User: What surface does this nanobody cover on its target, a ribbon-helix-helix domain-containing protein from Hyphomicrobiales?

Target: MCRMFAHQPQSNYDSETRSIRLAGHSTSIRLENVFWTILEEMAAREGLSVGKFVTKLHDEVLEHHGELSNIASLLRCSCVIYVSNAGLDRNLTAPALIAAE

Starting nanobody: EVQLVESGGGLVRAGGSLRLSCAASLRVLRLLVIGMGWFRQDPGKEREFVAAISSSDGSTSYPDSVKGRFTISKDNARNAVYLQMNNLKPEDTAVYYCAVRLFFFSPLSEFSYWGQGTQVTVSS

The two are predicted to dock like this:
């Protein structure tokens, strides 16, 4: 058992492939696990499964811009924007709880 | 289709105040808005920047012509933006437009979507 590396973080950098329906077709999308975790949070805020959330995001982007050449890139960048927008609220939750005292 | 709906415009005397509101009808893309702002335009002139607010850190920007008199704010839960306009002057008379910036859909310096505008008239 190679346990000298047991304390190294590995799950967030490791990739997972998921099958997502895009424009009526099953599409395989490979992302690092940290992005799947963020997409699941985004989907939960919208009351959607992650698969349906990705489908709706893809469709809304296409509806507005007509094409999308790299869904994985869109999803990763969307995660960065979301965390940037929402991360301040997460960091302020503890100070907000303290302030409510 | 994206719609931005402004409200709160009208006629006011010089020295008065108005509060403009804007709500965007974005679906899941609402999570990806990186900025909101207000512009104004006199007939026959270019649109003038009035105020902007960043979605990520809430930082604001104003030109000197309105700094200290106008305040932009946002409500993340409603995906809405507001413009509090105090000490209004006749030169503030214009059509005021709400705008939003989406990261992927315009040059990074440009707003992607615009409202239909609301008239603000400041009488002497």
């Amino acid at each position: 058992m190679c346990r000298m590396f047991a304390h190294q973080p590995q799950s967030n950098y490791d990739s997972e492939t998921r099958s997502i329906r895009l424009a009526g077709h099953s599409t395989s999308i490979r992302l690092e696990n940290v992005f799947w975790t963020i997409l699941e949070e985004m989907a939960a805020r919208e009351g959607l499964s992650v698969g349906k959330f990705v489908t709706k995001l893809h469709d809304e982007v296409l509806e507005h811009h007509g094409e999308l050449s790299n869904i994985a890139s869109l999803l990763r960048c969307s995660c960065v924007i979301y965390v940037s927008n929402a991360g301040l609220d997460r960091n302020l939750t503890a100070p907000a709880l303290i302030a409510a005292e | 289709e994206v719609q931005l709906v402004e409200s709160g415009g009208g006629l006011v005397r010089a020295g008065g105040s108005l509060r403009l509101s804007c709500a965007a009808s974005l679906r899941v893309l609402r999570l990806l808005v990186i900025g909101m702002g207000w512009f104004r335009q006199d007939p026959g002139k270019e649109r003038e920047f009035v105020a902007a607010i960043s979605s990520s850190d809430g930082s604001t920007s104003y030109p000197d012509s309105v700094k200290g008199r106008f305040t932009i704010s946002k409500d993340n839960a409603r995906n809405a933006v507001y413009l509090q306009m105090n000490n209004l002057k006749p030169e503030d008379t214009a059509v005021y437009y709400c705008a939003v910036r989406l990261f992927f859909f315009s040059p990074l310096s440009e707003f992607s979507y615009w409202g239909q505008g609301t008239q603000v008239t400041v009488s002497s």

Model: It covers a helical surface where the target's hydrophobic Met42, Phe53, Leu57, Leu74 and Ile81 lie alongside Glu46, Glu60, His64 and His65. The binder reaches it with its CDR1 and CDR3 loops. Numbering is sequential along each chain, with no antibody scheme. All structures and binding effects here are computed, not measured.

User: With the starting design as the reference, what do Arg30Lys and Val33Thr do in the binder's CDR1?

Model: They are expected to hurt badly. Arg30 forms a salt bridge with target Glu46, and Val33's backbone hydrogen-bonds to target Asn85. Both interactions could in principle survive, yet the variant has no reliable pose, so the contacts leave the loss unexplained.

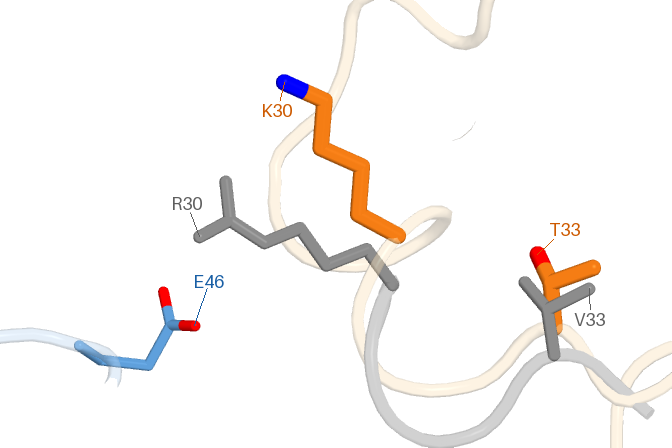
Arg30Lys and Val33Thr on the reference pose near Glu46, with old side chains gray, new ones orange and target residues blue. Here and below, any dashes link polar atoms that lie close in one sampled model; the discussion ignores those that don't recur across predictions.

User: What about Val28Met and Leu31Tyr, also in CDR1?

Model: This pair is expected to help, and the variant becomes the reference. Met28 keeps valine's contacts with target Phe53, Lys56 and Leu57 and its backbone hydrogen bond to Glu60, and now also rests against Glu60. Like leucine, Tyr31 touches target Met42, Glu46, Phe53 and Tyr82, but it trades a backbone hydrogen bond to Asn85 for a hydrogen bond to Glu46. Longer side chains may fill this patch better, and tyrosine suits a greasy site with an acidic edge, though neither change can be credited alone.

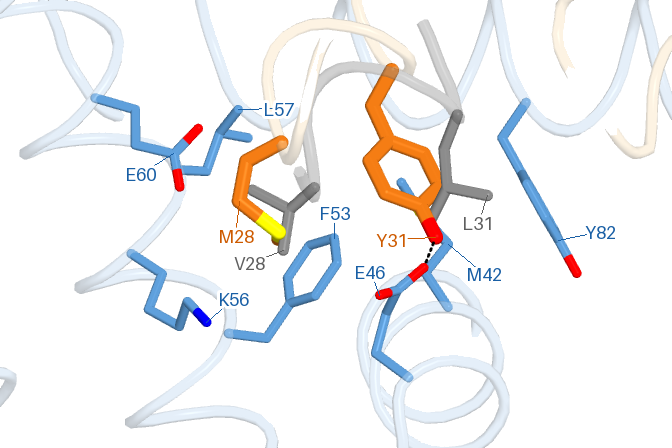
Val28Met and Leu31Tyr among target Met42, Glu46, Phe53, Lys56, Leu57, Glu60 and Tyr82.

User: And Leu26Ile with Arg30Trp in that loop?

Model: Those are expected to hurt. Position 26 only grazes target Glu60 either way, while Trp30 gives up the salt bridge to target Glu46 and finds no lasting partner. The missing positive charge is the likelier cause.

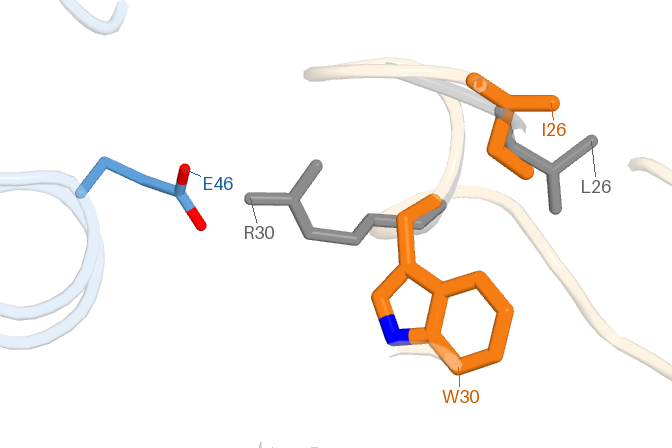
Leu26Ile and Arg30Trp, with target Glu46.

User: How do Tyr31Arg and Val33Tyr fare?

Model: They are expected to hurt severely, and no dependable pose emerges. Arginine puts a charge where the ring meets target Met42 and Phe53, which may be costly even near Glu46. Tyrosine also adds bulk where Val33 only brushes target Ile81.

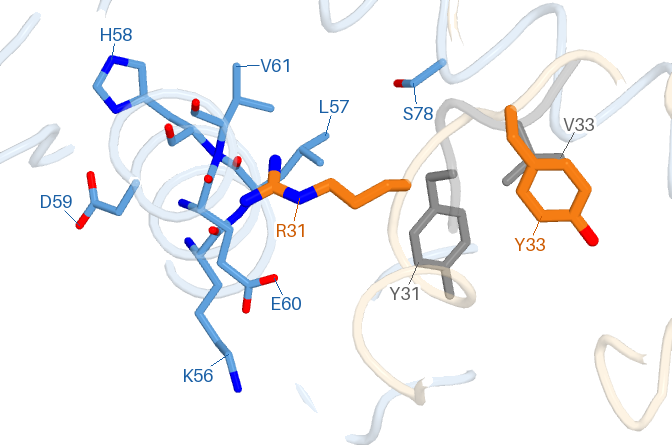
Tyr31Arg and Val33Tyr overlaid on the reference pose, with target Lys56 through Val61 and Ser78.

User: What happens with Leu26Val and Val33Ile?

Model: These are expected to hurt a great deal. Position 26 still skims target Glu60, and Ile33 lightly touches target Asn85 as well as Ile81. The binder's Met28 and Leu29 even gain contacts, so the interface offers no clear explanation.

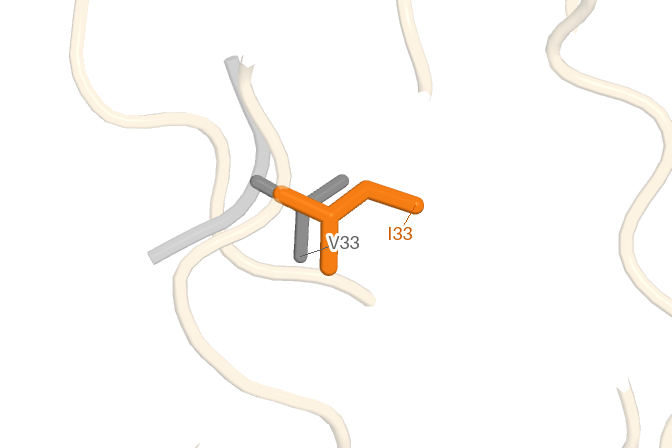
Val33Ile, with no target residue close enough to draw.

User: Suppose the changes are Met28Thr and Val33Met?

Model: The pair is expected to hurt heavily, leaving the binding position uncertain. Threonine is shorter and more polar than methionine, probably a poor match for target Phe53 and Leu57. Replacing Val33 may also matter, despite its slight contact.

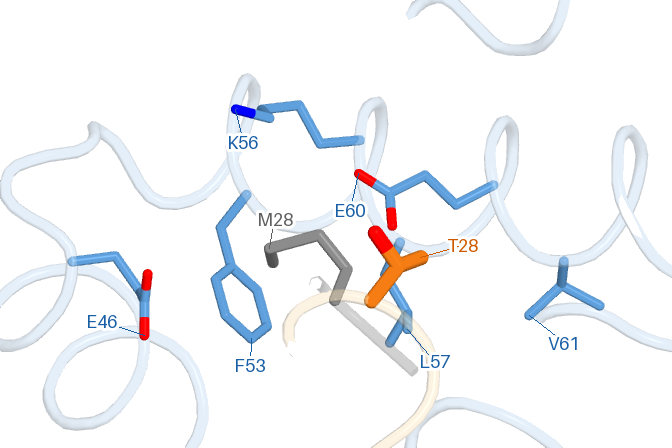
Met28Thr on the reference pose, near target Phe53, Lys56, Leu57 and Glu60.

User: And Met28Lys with Tyr31Phe?

Model: That is also expected to hurt badly, with no trustworthy pose. Lysine brings a positive charge to the hydrophobic patch beside target Lys56, and phenylalanine lacks the hydroxyl that can bond to target Glu46. Either could be responsible.

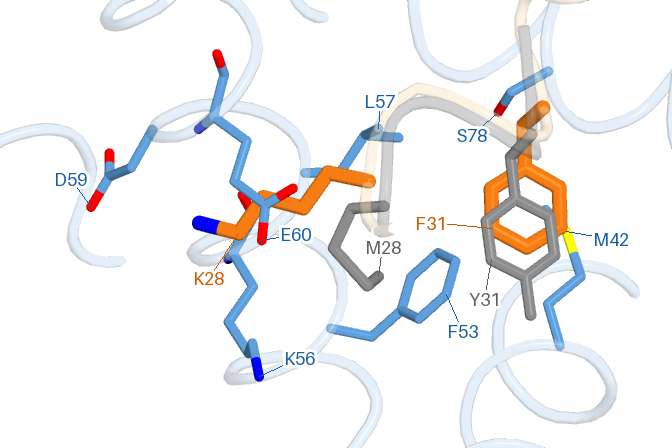
Met28Lys and Tyr31Phe placed on the reference pose, with target Met42, Phe53, Lys56, Leu57 and Glu60.

User: What if Arg30Leu is combined with Phe103Leu in CDR3?

Model: Together they are expected to hurt greatly. Leu103 touches target Cys77 just as phenylalanine does, but Leu30 cannot pair with target Glu46. The pose shifts, and the binder's Tyr31 loses target Tyr82. This again suggests that the salt bridge helps hold CDR1 in place.

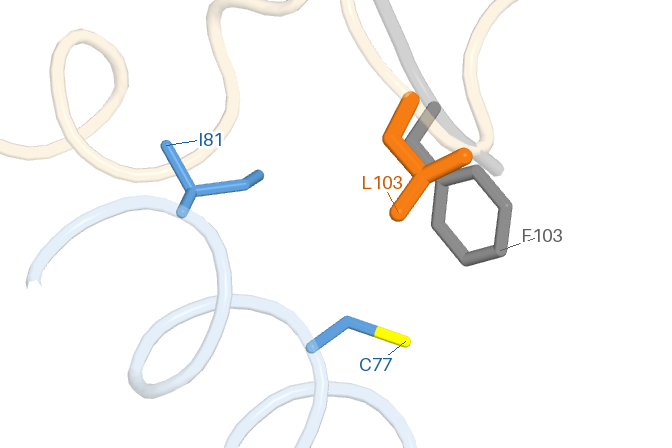
Phe103Leu beside target Cys77 and Ile81.

User: How about Leu29Asn in CDR1 and Phe104Thr in CDR3?

Model: They are expected to hurt sharply, and the binder cannot be placed with confidence. In the reference, Leu29 lies against target Val61 and His64, and Phe104 against target Leu68 and Leu74. Small polar replacements plausibly weaken hydrophobic packing in both loops at once.

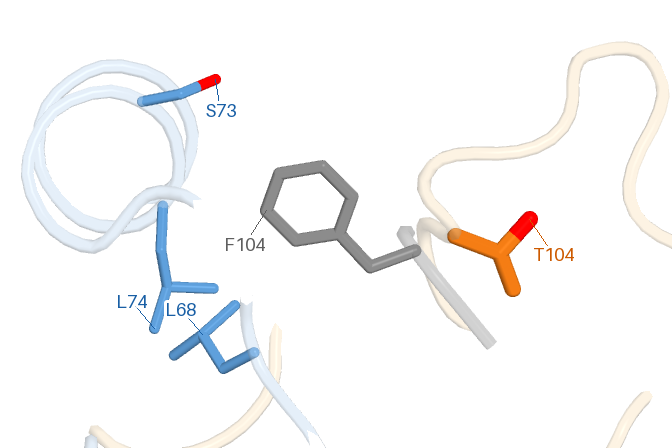
Phe104Thr on the reference pose, near target Leu68, Ser73 and Leu74.

User: What do Ser56Met in CDR2 and Phe103Met do?

Model: They are expected to help, making this variant the new reference. The binder's Ser56 hardly reaches target Ser84 and Asn85, whereas Met56 settles against target Ile81. Met103 keeps target Cys77 and adds Ile81 too, so two flexible, nonpolar side chains may be covering that isoleucine together. The binder's Phe104 also gains contact with target Cys77 and a backbone hydrogen bond to His65, while its Phe105 picks up target His64.

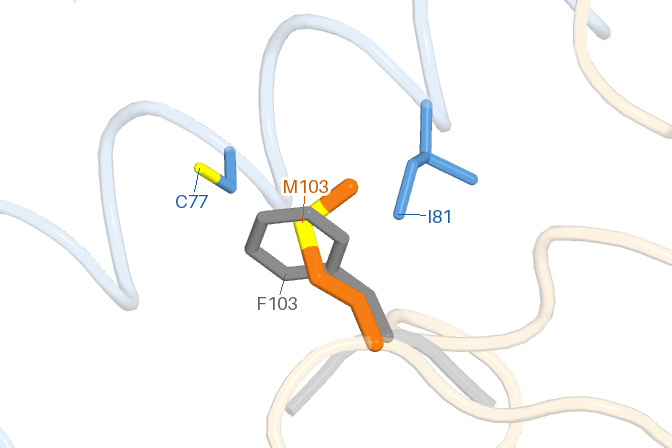
Phe103Met with target Cys77 and Ile81.

User: From there, what about Arg30Lys with Phe104Leu?

Model: The pair is expected to make little difference, so the reference stays. Lys30 preserves the salt bridge to target Glu46, suggesting that either positive residue can serve. That points toward Val33Thr in the first variant, although the background differs. Leu104 loses target Leu74, Cys77 and the hydrogen bond to His65, but leans on His65 instead.

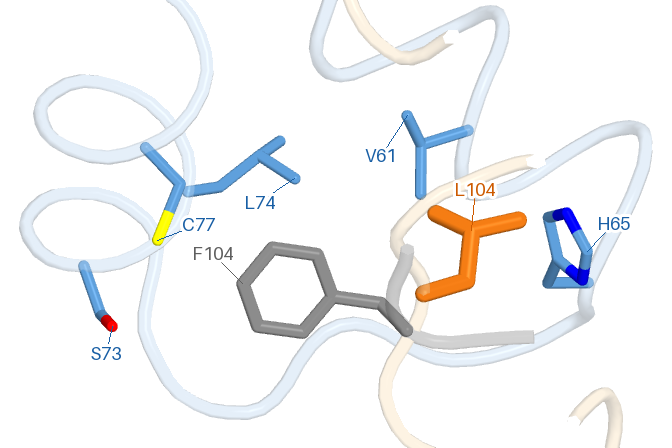
Phe104Leu among target Val61, His65, Ser73, Leu74 and Cys77.

User: And Phe105Thr with Ser106Ala, both in CDR3?

Model: They are expected to leave binding about the same, and are not kept. Thr105 gives up the ring's contacts with target His64 and His65, and position 106 has no lasting partner either way. The binder's Phe104 now meets target Val61 and His65, losing Cys77 and its hydrogen bond, so the loop may compensate by repacking.

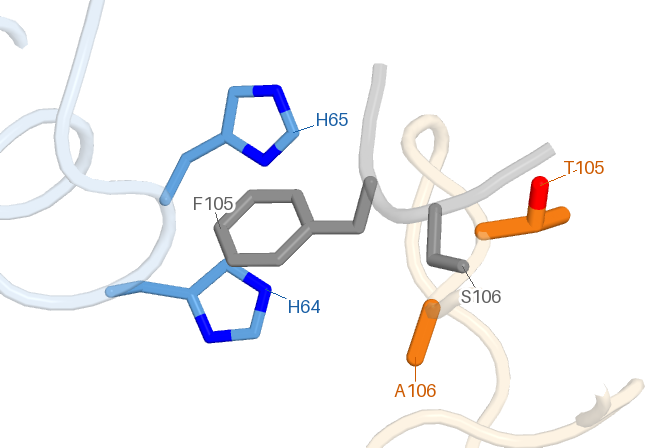
Phe105Thr and Ser106Ala near target His64 and His65.

User: What comes of Tyr31Leu with Tyr113Leu in CDR3?

Model: They are expected to hurt considerably, with no convincing pose. Leucine cannot make tyrosine's side-chain hydrogen bond to target Glu46. Still, the starting design has a pose with Leu31, so replacing Tyr113 may contribute, even though it only grazes target His64.

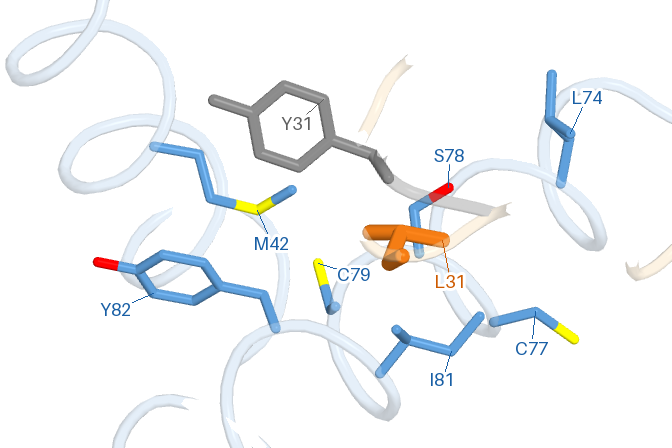
Tyr31Leu on the reference pose, with target Met42, Leu74, Ser78, Ile81 and Tyr82.

User: What about Leu29Ser and Phe105Met?

Model: This variant is expected to hurt binding badly and has no well-defined pose. Serine is probably too small and polar to replace Leu29 against target Glu60, Val61 and His64. Since threonine is tolerated at 105, position 29 is the stronger suspect.

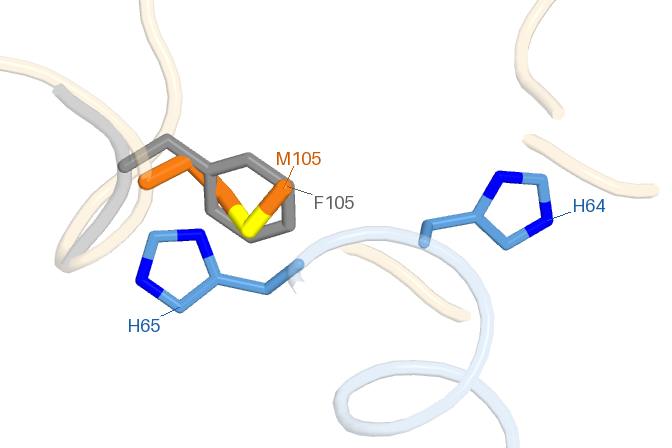
Phe105Met on the reference pose, beside target His64 and His65.

User: And Tyr31Met with Ile34Leu, both in CDR1?

Model: Those are expected to hurt severely, leaving the pose unresolved. Methionine offers neither a ring for target Met42 and Phe53 nor a hydroxyl for Glu46. Leucine also branches differently from Ile34, which could disturb its fit against target Ile81.

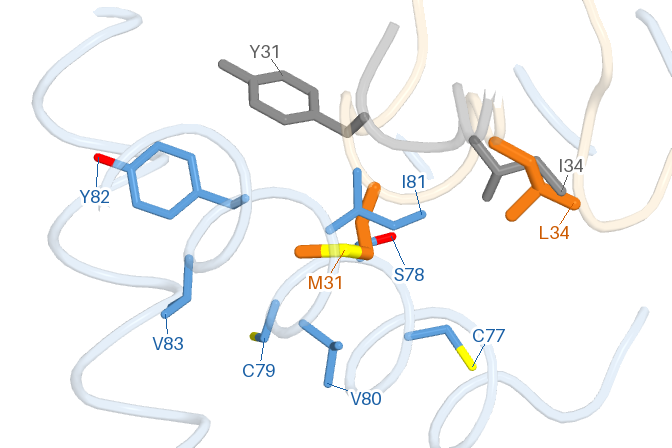
Tyr31Met and Ile34Leu on the reference pose, with target Cys77 through Val83.

User: How does Met56Ser fare with Arg101Leu in CDR3?

Model: The combination is expected to hurt. The binder's Ser56 loses target Ile81 and only skims Ser84, while position 101 has no stable target contact before or after. This supports a role for Met56, though an effect of Arg101 on loop shape remains possible.

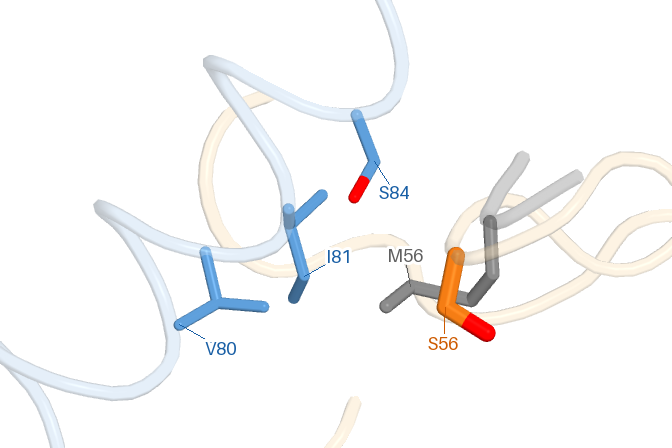
Met56Ser near target Val80, Ile81 and Ser84.

User: What if Tyr31Met is paired with Phe105Tyr?

Model: It is expected to hurt greatly, again without a reliable pose. Tyr105 retains a ring that could meet target His64 and His65, so suspicion falls more on the loss of Tyr31's packing and its bond to target Glu46.

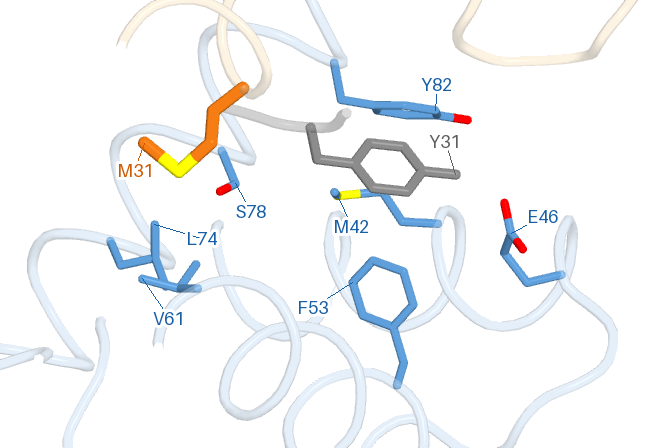
Tyr31Met with target Met42, Glu46, Phe53 and Tyr82.

User: And Tyr31Phe with Phe104Val?

Model: They are expected to hurt heavily, and no pose is convincing. Phe31 keeps the ring but drops the hydroxyl, hinting that the bond to target Glu46 matters. Valine may also be too short to replace Phe104 against target Leu74 and Cys77.

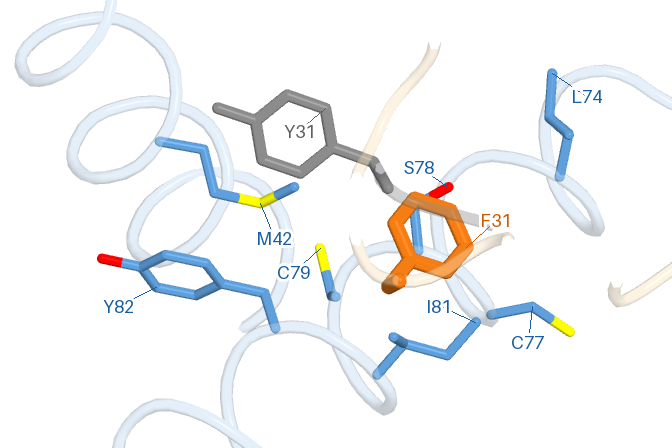
Tyr31Phe on the reference pose, with target Met42, Leu74, Ser78, Ile81 and Tyr82.

User: What about Tyr31Val with Asp57Ile in CDR2?

Model: These are expected to hurt badly, and the binder adopts a different pose. Val31 touches target Met42, Phe53 and Tyr82, bonding to Glu46 through its backbone. The binder's Asp57 only brushes target Leu88, whereas Ile57 meets target Ala86 and Asp89. The new contacts apparently do not make up for the old arrangement.

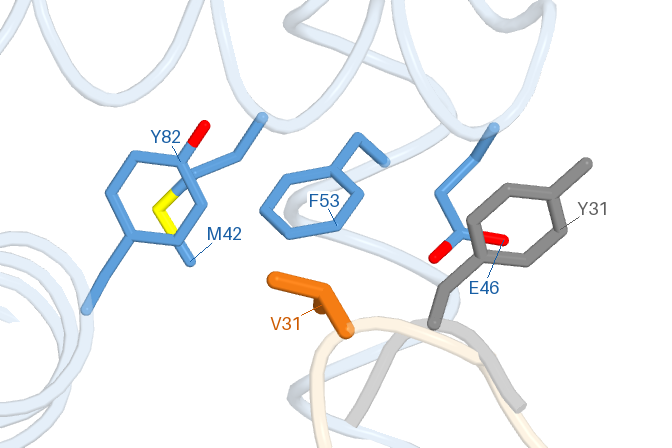
Tyr31Val with the old binder laid onto the new pose, near target Met42, Glu46, Phe53 and Tyr82.

User: Which design is best overall?

Model: The one carrying Val28Met, Leu31Tyr, Ser56Met and Phe103Met. Together they are expected to help greatly relative to the start, although the predicted interface is only moderately confident.

Final nanobody: EVQLVESGGGLVRAGGSLRLSCAASLRMLRYLVIGMGWFRQDPGKEREFVAAISSMDGSTSYPDSVKGRFTISKDNARNAVYLQMNNLKPEDTAVYYCAVRLMFFSPLSEFSYWGQGTQVTVSS

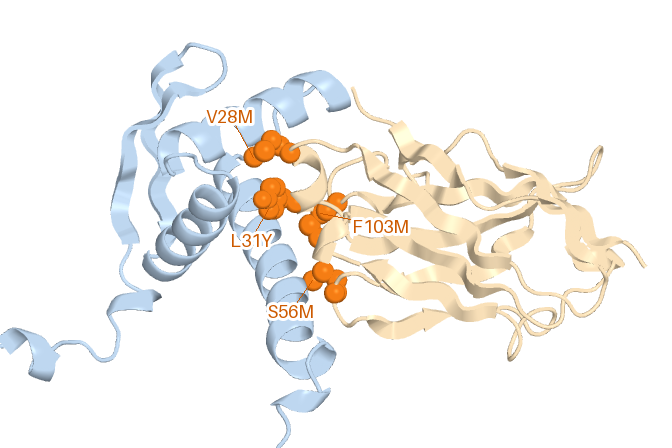
The final complex, with the target pale blue, the binder pale orange and the changed side chains as orange spheres.

User: So what does this target want from a binder?

Model: The predictions favor hydrophobic packing with polar partners for the target's glutamates. CDR1 carries much of the interface: methionine at 28 against target Phe53 and Leu57, leucine at 29 against target Val61 and His64, and tyrosine at 31 covering target Met42 and Phe53 while bonding to Glu46. A positive residue at 30 also pairs with that glutamate, and the binder's Arg27 pairs with target Glu60.

Target Ile81 suits nonpolar partners, here Ile34, Met56 and Met103. Binder position 104 accepts phenylalanine or leucine, and 105 can do without its ring.

Changes come in pairs, so single-position rules remain inferences. The predictions argue against polar or charged residues at 28, small polar ones at 29, removing the charge at 30, and replacing Tyr31. They also favor leaving Val33 alone, since every variant that alters it is expected to hurt badly despite its sparse contacts.